Interviewer: The site centres on a helix leucine with three nanobody side chains against it. It belongs to our target, a DUF2787 family protein from Psychromonas: MNIKLNKSSLNVSSKLLKQLNKQIELNGVTDEDSEITINFRDLSYSAKEGGYHPVEISMRKDLFTSNWDLLYITDFAFYGLHYPELCMEFDFNFELKAFFMINCGSRSLSDSEVKGFYKLWQTSFISSLESDVFDEIEVSSY

The starting nanobody is: DVQLQESGGGLVQAGGSLRLSCAASGSISSFKIMGWWRQAPGKEREFVARIRKNGSTKLADSVKGRFTISIDSAENTLALQMNRLKPEDTAVYYCFAYNSDVYWGQGTQVTVSS

Designer: That leucine is L26, numbering each chain sequentially. Every structure and binding outcome here is computed rather than measured. Mutated positions are always the binder's, and the residues they touch are the target's. Each step modifies the template, the best design so far.

Interviewer: In CDR3, F96 and Y98 rest against L26; Y98 also contacts K22 and hydrogen-bonds to Q23. Would F96M/Y98W lose grip?

Designer: Yes, its predicted grip loosens sharply, with no reliable pose. Either mutation could disturb the fit around L26.

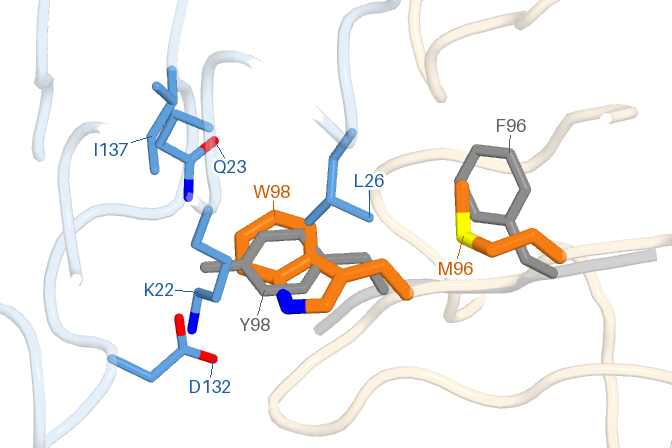
F96M/Y98W beside target K22, Q23 and L26, with old side chains gray, new ones orange and target residues blue. The close-ups each come from a single predicted structure, whose polar contacts are dashed; some don't hold up in repeat predictions, and the text doesn't count them.

Interviewer: K58 in CDR2 hydrogen-bonds to S141 and the G28 backbone. Is K58E/Y98S a weaker or stronger partner?

Designer: Much weaker, the prediction says, and its placement is uncertain. Glutamate cannot donate those bonds, and serine lacks the ring.

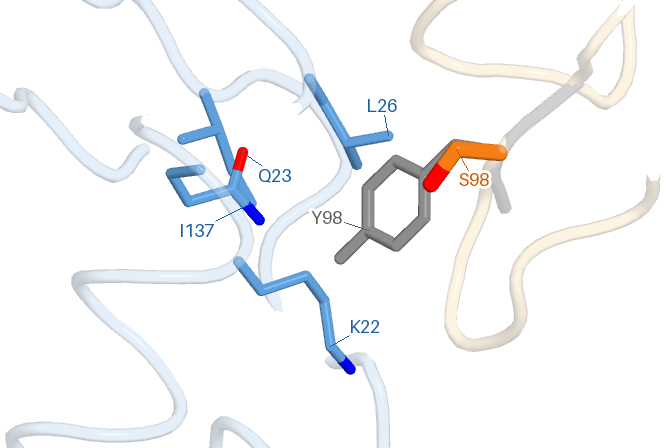
Y98S overlaid on the template pose, near target K22, Q23 and L26.

Interviewer: I33 in CDR1 grazes Q23, L26 and N27; R50 in CDR2 hydrogen-bonds to N27. Does I33P/R50K improve or worsen binding?

Designer: It greatly worsens predicted binding, leaving no dependable pose. Proline may distort the backbone, or lysine fall short of N27.

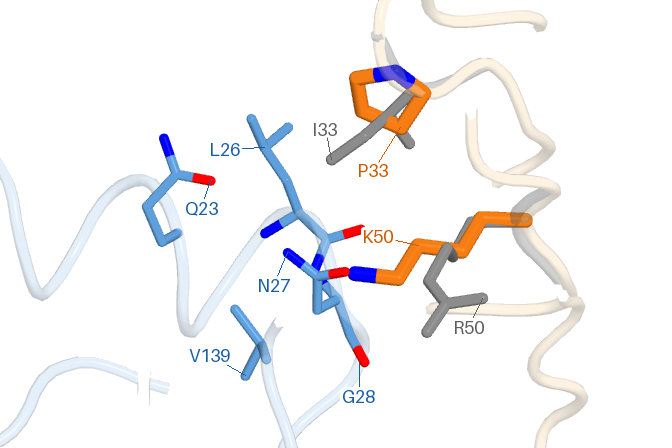
I33P/R50K overlaid near target Q23, L26 and N27.

Interviewer: Does I33T/K58Y, changing that grazing residue and the lysine, improve complementarity?

Designer: No, modelled binding is far worse and the contacts are unresolved. Tyrosine may fail to replace the lysine's bonds.

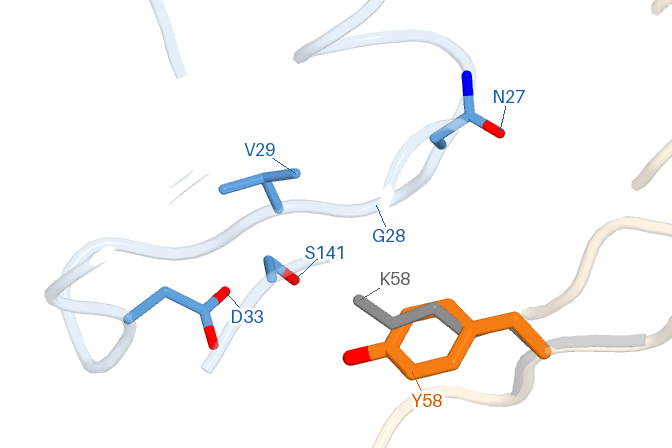
K58Y overlaid near target G28 and S141.

Interviewer: N99, next to the helix-binding Y98, only brushes D132. Is Y98T/N99K an upgrade?

Designer: No, a steep predicted downgrade, without a trustworthy pose. I suspect the lost tyrosine, though it isn't isolated.

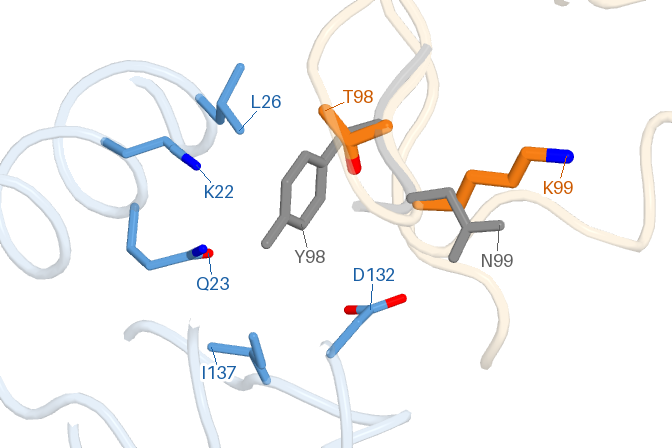
Y98T/N99K overlaid near target K22, L26 and D132.

Interviewer: V102 in CDR3 also leans on L26. How does Y98W/V102N fare?

Designer: Far worse in the model, which cannot place it securely. Tryptophan may crowd the helix, and polar asparagine is a poor match for leucine.

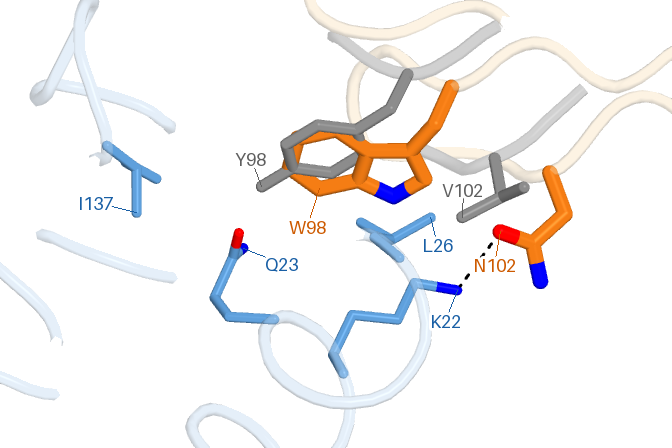
Y98W/V102N beside target K22, Q23 and L26.

Interviewer: Would R50D/K58R, replacing the donors to N27 and G28, lose grip?

Designer: Yes, the computed grip is much looser, the pose uncertain. Short, negative aspartate probably suits this acidic site badly.

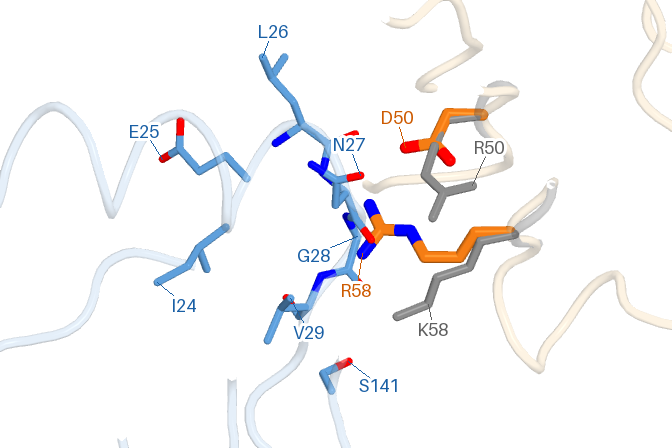
R50D/K58R overlaid near target N27, G28 and S141.

Interviewer: R50Y/V102A alters contacts with N27 and L26. Weaker or stronger?

Designer: Much weaker by prediction, with no settled pose. Tyrosine may miss N27, while alanine offers L26 less surface.

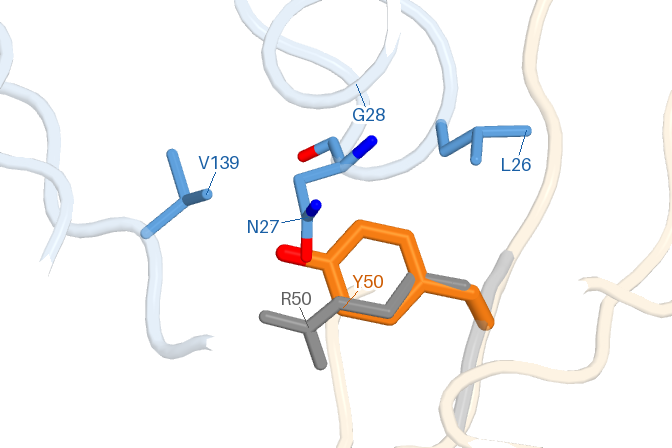
R50Y overlaid near target L26 and N27.

Interviewer: In CDR2, R52 hydrogen-bonds to N27 and the V139 backbone and lies against E138; N54 skims E136 and E138. Does R52F/N54D help or hurt?

Designer: It badly hurts predicted binding, and no clear pose emerges. Phenylalanine cannot make those bonds, and aspartate may repel the glutamates.

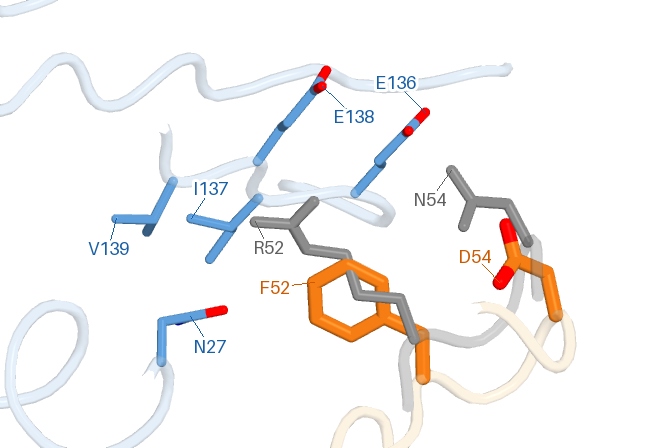
R52F/N54D beside target N27, E136, E138 and V139.

Interviewer: D101 in CDR3 has no steady contact. Does R52Y/D101E improve complementarity?

Designer: Yes, predicted binding improves greatly, and this becomes the template. Y52 keeps the arginine's contacts, while E101 has no steady partner. Binder I33 now packs against L26, and N54 hydrogen-bonds to E136. A rigid ring with a hydroxyl plausibly bridges helix and strand better, though the two mutations aren't separated.

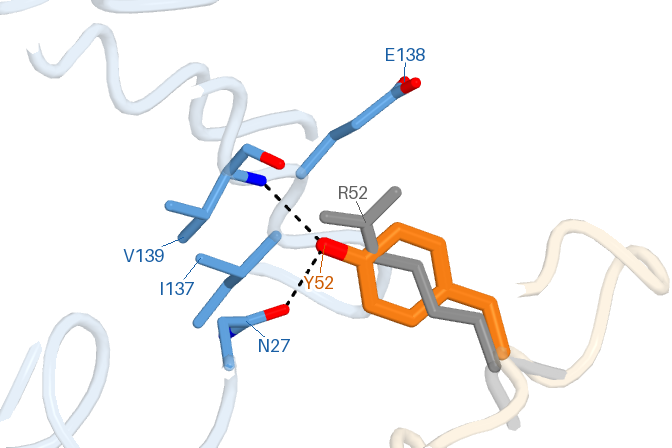
R52Y beside target N27, E138 and V139.

Interviewer: Neither K53 nor S56 in CDR2 holds a contact. Is K53R/S56D an upgrade?

Designer: Yes, a predicted upgrade, and both carry forward. R53 just reaches D135; D56 has no steady contact. Arginine's reach toward that acid may help, but so faint a contact explains little.

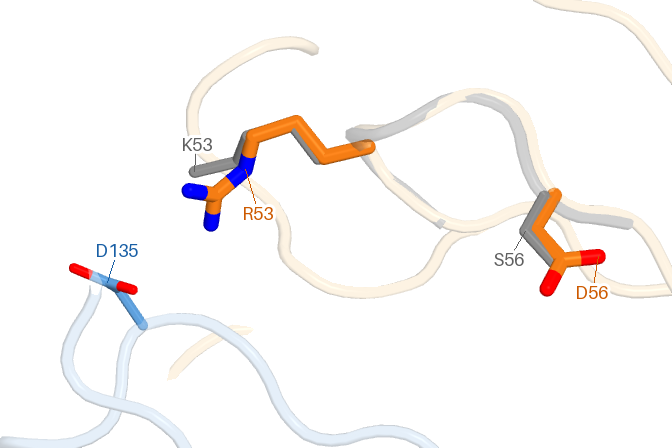
K53R/S56D with target D135.

Interviewer: How does Y52L/N99R fare, changing the bridging tyrosine and the asparagine near D132?

Designer: Far worse, as modelled. L52 merely grazes N27, I137 and E138, and R99 only brushes D132. Binder K32 picks up a bond to the F134 backbone, but losing the tyrosine's bonds probably outweighs that.

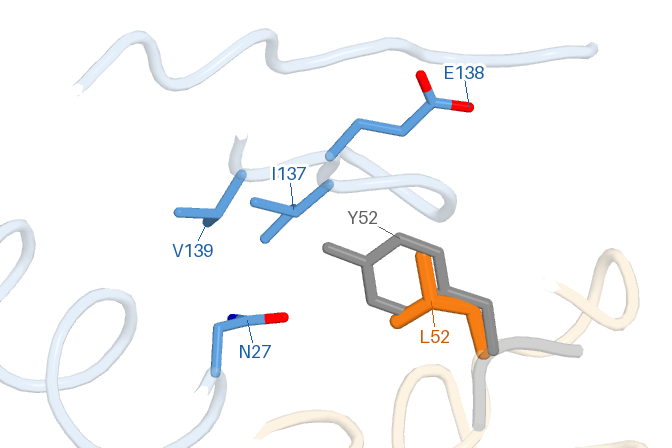
Y52L beside target N27, I137 and E138.

Interviewer: Would Y52R/Y98L, replacing the tyrosines bonded to N27 and Q23, lose grip?

Designer: Yes, a large loss is expected, with no reliable pose. It restores the starting arginine and removes a ring from the helix contact; either could matter.

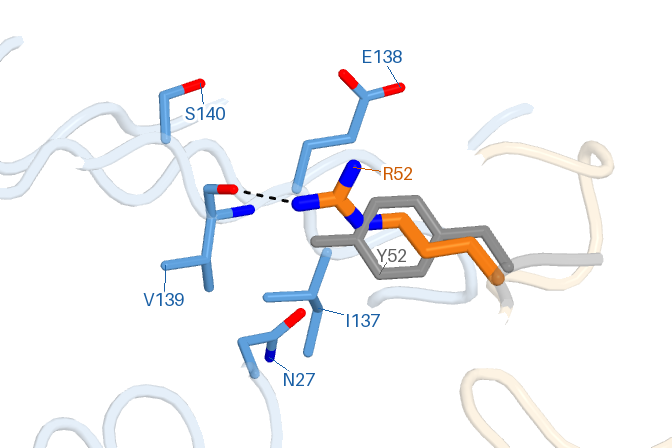
Y52R beside target N27, E138 and V139.

Interviewer: N54 now hydrogen-bonds to E138, and R50 still to N27. Is R50Q/N54H weaker or stronger?

Designer: Much weaker, it appears from the prediction, and hard to place. Both replacements can hydrogen-bond, so reach, geometry or charge may be the problem.

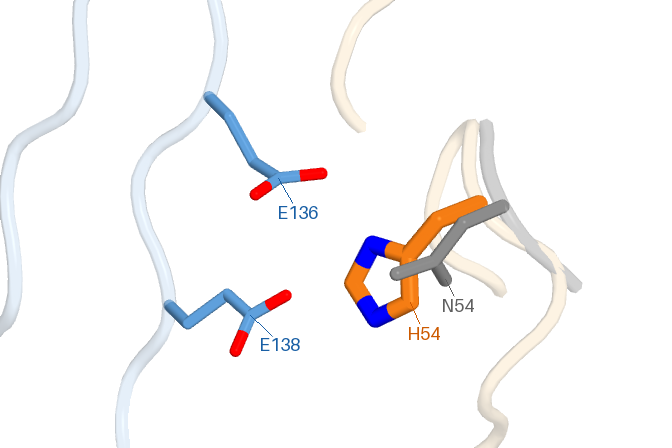
N54H overlaid near target E136 and E138.

Interviewer: I33 and F96 both press on L26. Does I33L/F96L improve or worsen binding?

Designer: It improves predicted binding and becomes the template. Both leucines still contact L26, suggesting a better fit of nonpolar shapes, though neither earns credit alone.

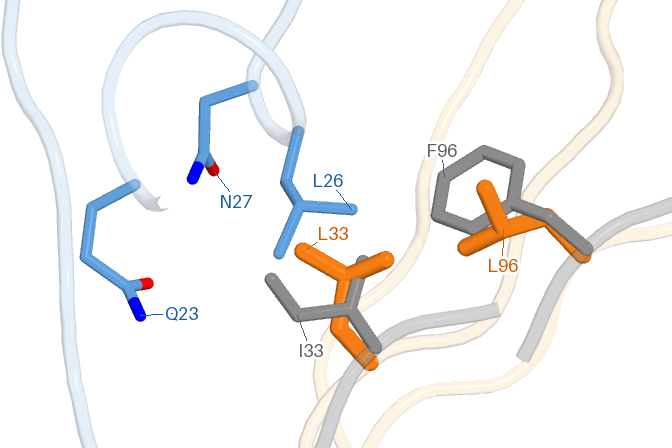
I33L/F96L beside target Q23, L26 and N27.

Interviewer: S100 in CDR3 touches D132, and its backbone hydrogen-bonds to K22; V102 meets L26. Does S100G/V102I improve complementarity?

Designer: No, computed binding is about unchanged, so the template stays. G100 only skims K22 and D132, while I102 packs against K22 and L26. Loss and gain may cancel.

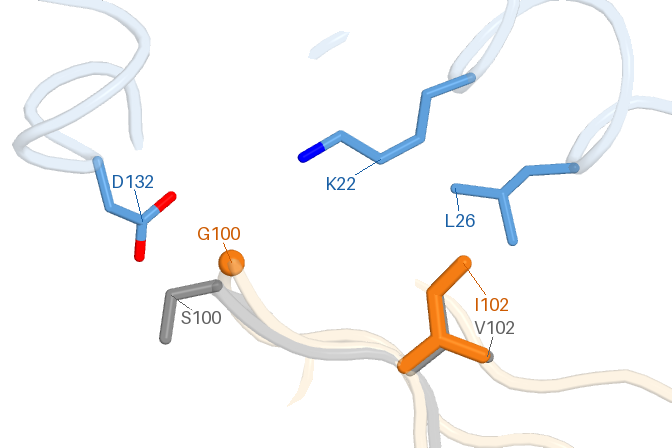
S100G/V102I beside target K22, L26 and D132.

Interviewer: With Y98 still on the helix and N99 near D132, is Y98T/N99Y an upgrade?

Designer: No, a large predicted downgrade. Neither new residue holds a contact, so a tyrosine one position along apparently cannot substitute.

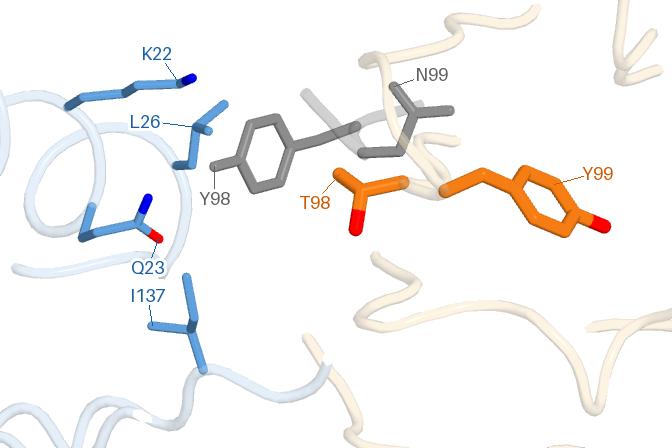
Y98T/N99Y with target K22, Q23 and L26.

Interviewer: K32 in CDR1 forms a salt bridge with D132, bonds to the F134 backbone and touches D135 and I137. How does K32Y/R50S fare?

Designer: Far worse by prediction, with no convincing pose. It removes two positive charges facing an acidic target, probably sacrificing the salt bridge and R50's bond to N27.

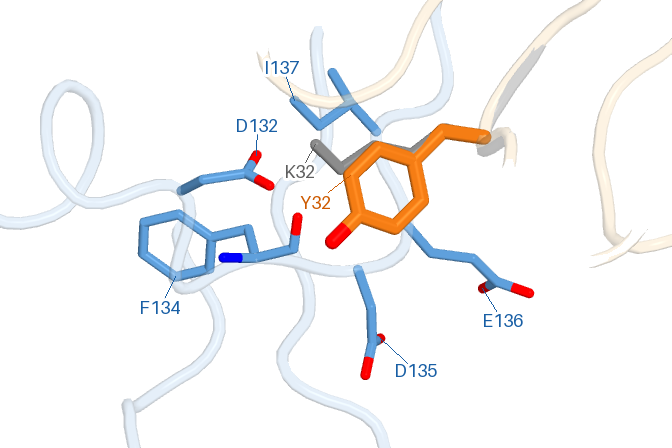
K32Y overlaid near target D132, F134 and D135.

Interviewer: Which design is best overall?

Designer: The one carrying I33L/R52Y/K53R/S56D/F96L/D101E, predicted to bind far better than the start, with a confidently modelled interface: DVQLQESGGGLVQAGGSLRLSCAASGSISSFKLMGWWRQAPGKEREFVARIYRNGDTKLADSVKGRFTISIDSAENTLALQMNRLKPEDTAVYYCLAYNSEVYWGQGTQVTVSS

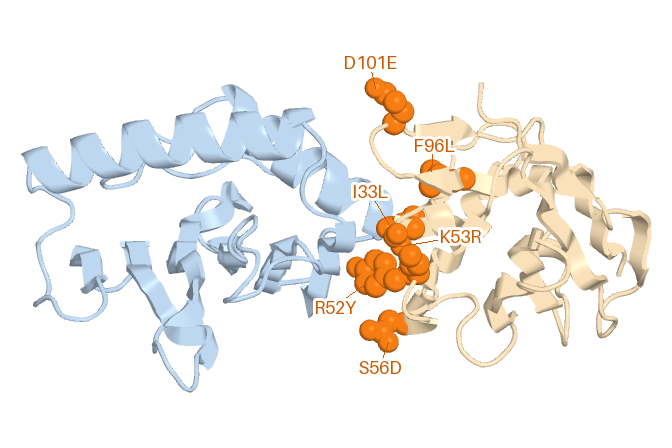
The final complex, target pale blue and binder pale orange, with side chains that differ from the start as orange spheres.

Interviewer: What does this target want from a binder?

Designer: The predictions favor nonpolar side chains around target L26: binder L33, L96 and V102, plus Y98, which also bonds to Q23. Framework W37 and F47 lie against target E25, N27 and G28. At binder position 52 they favor tyrosine, linking N27 to the V139 backbone.

Around that core, they favor hydrogen-bond donors, mostly positive: binder K32 for D132, R50 for N27, R53 for the D135 backbone, N54 for E138, and K58 for S141 and the N27 and G28 backbones.

They disfavor side chains at 52 that cannot hydrogen-bond, and every variant replacing K32, R50, N54, K58 or Y98. Because the mutations come in pairs, each of those warnings remains an inference.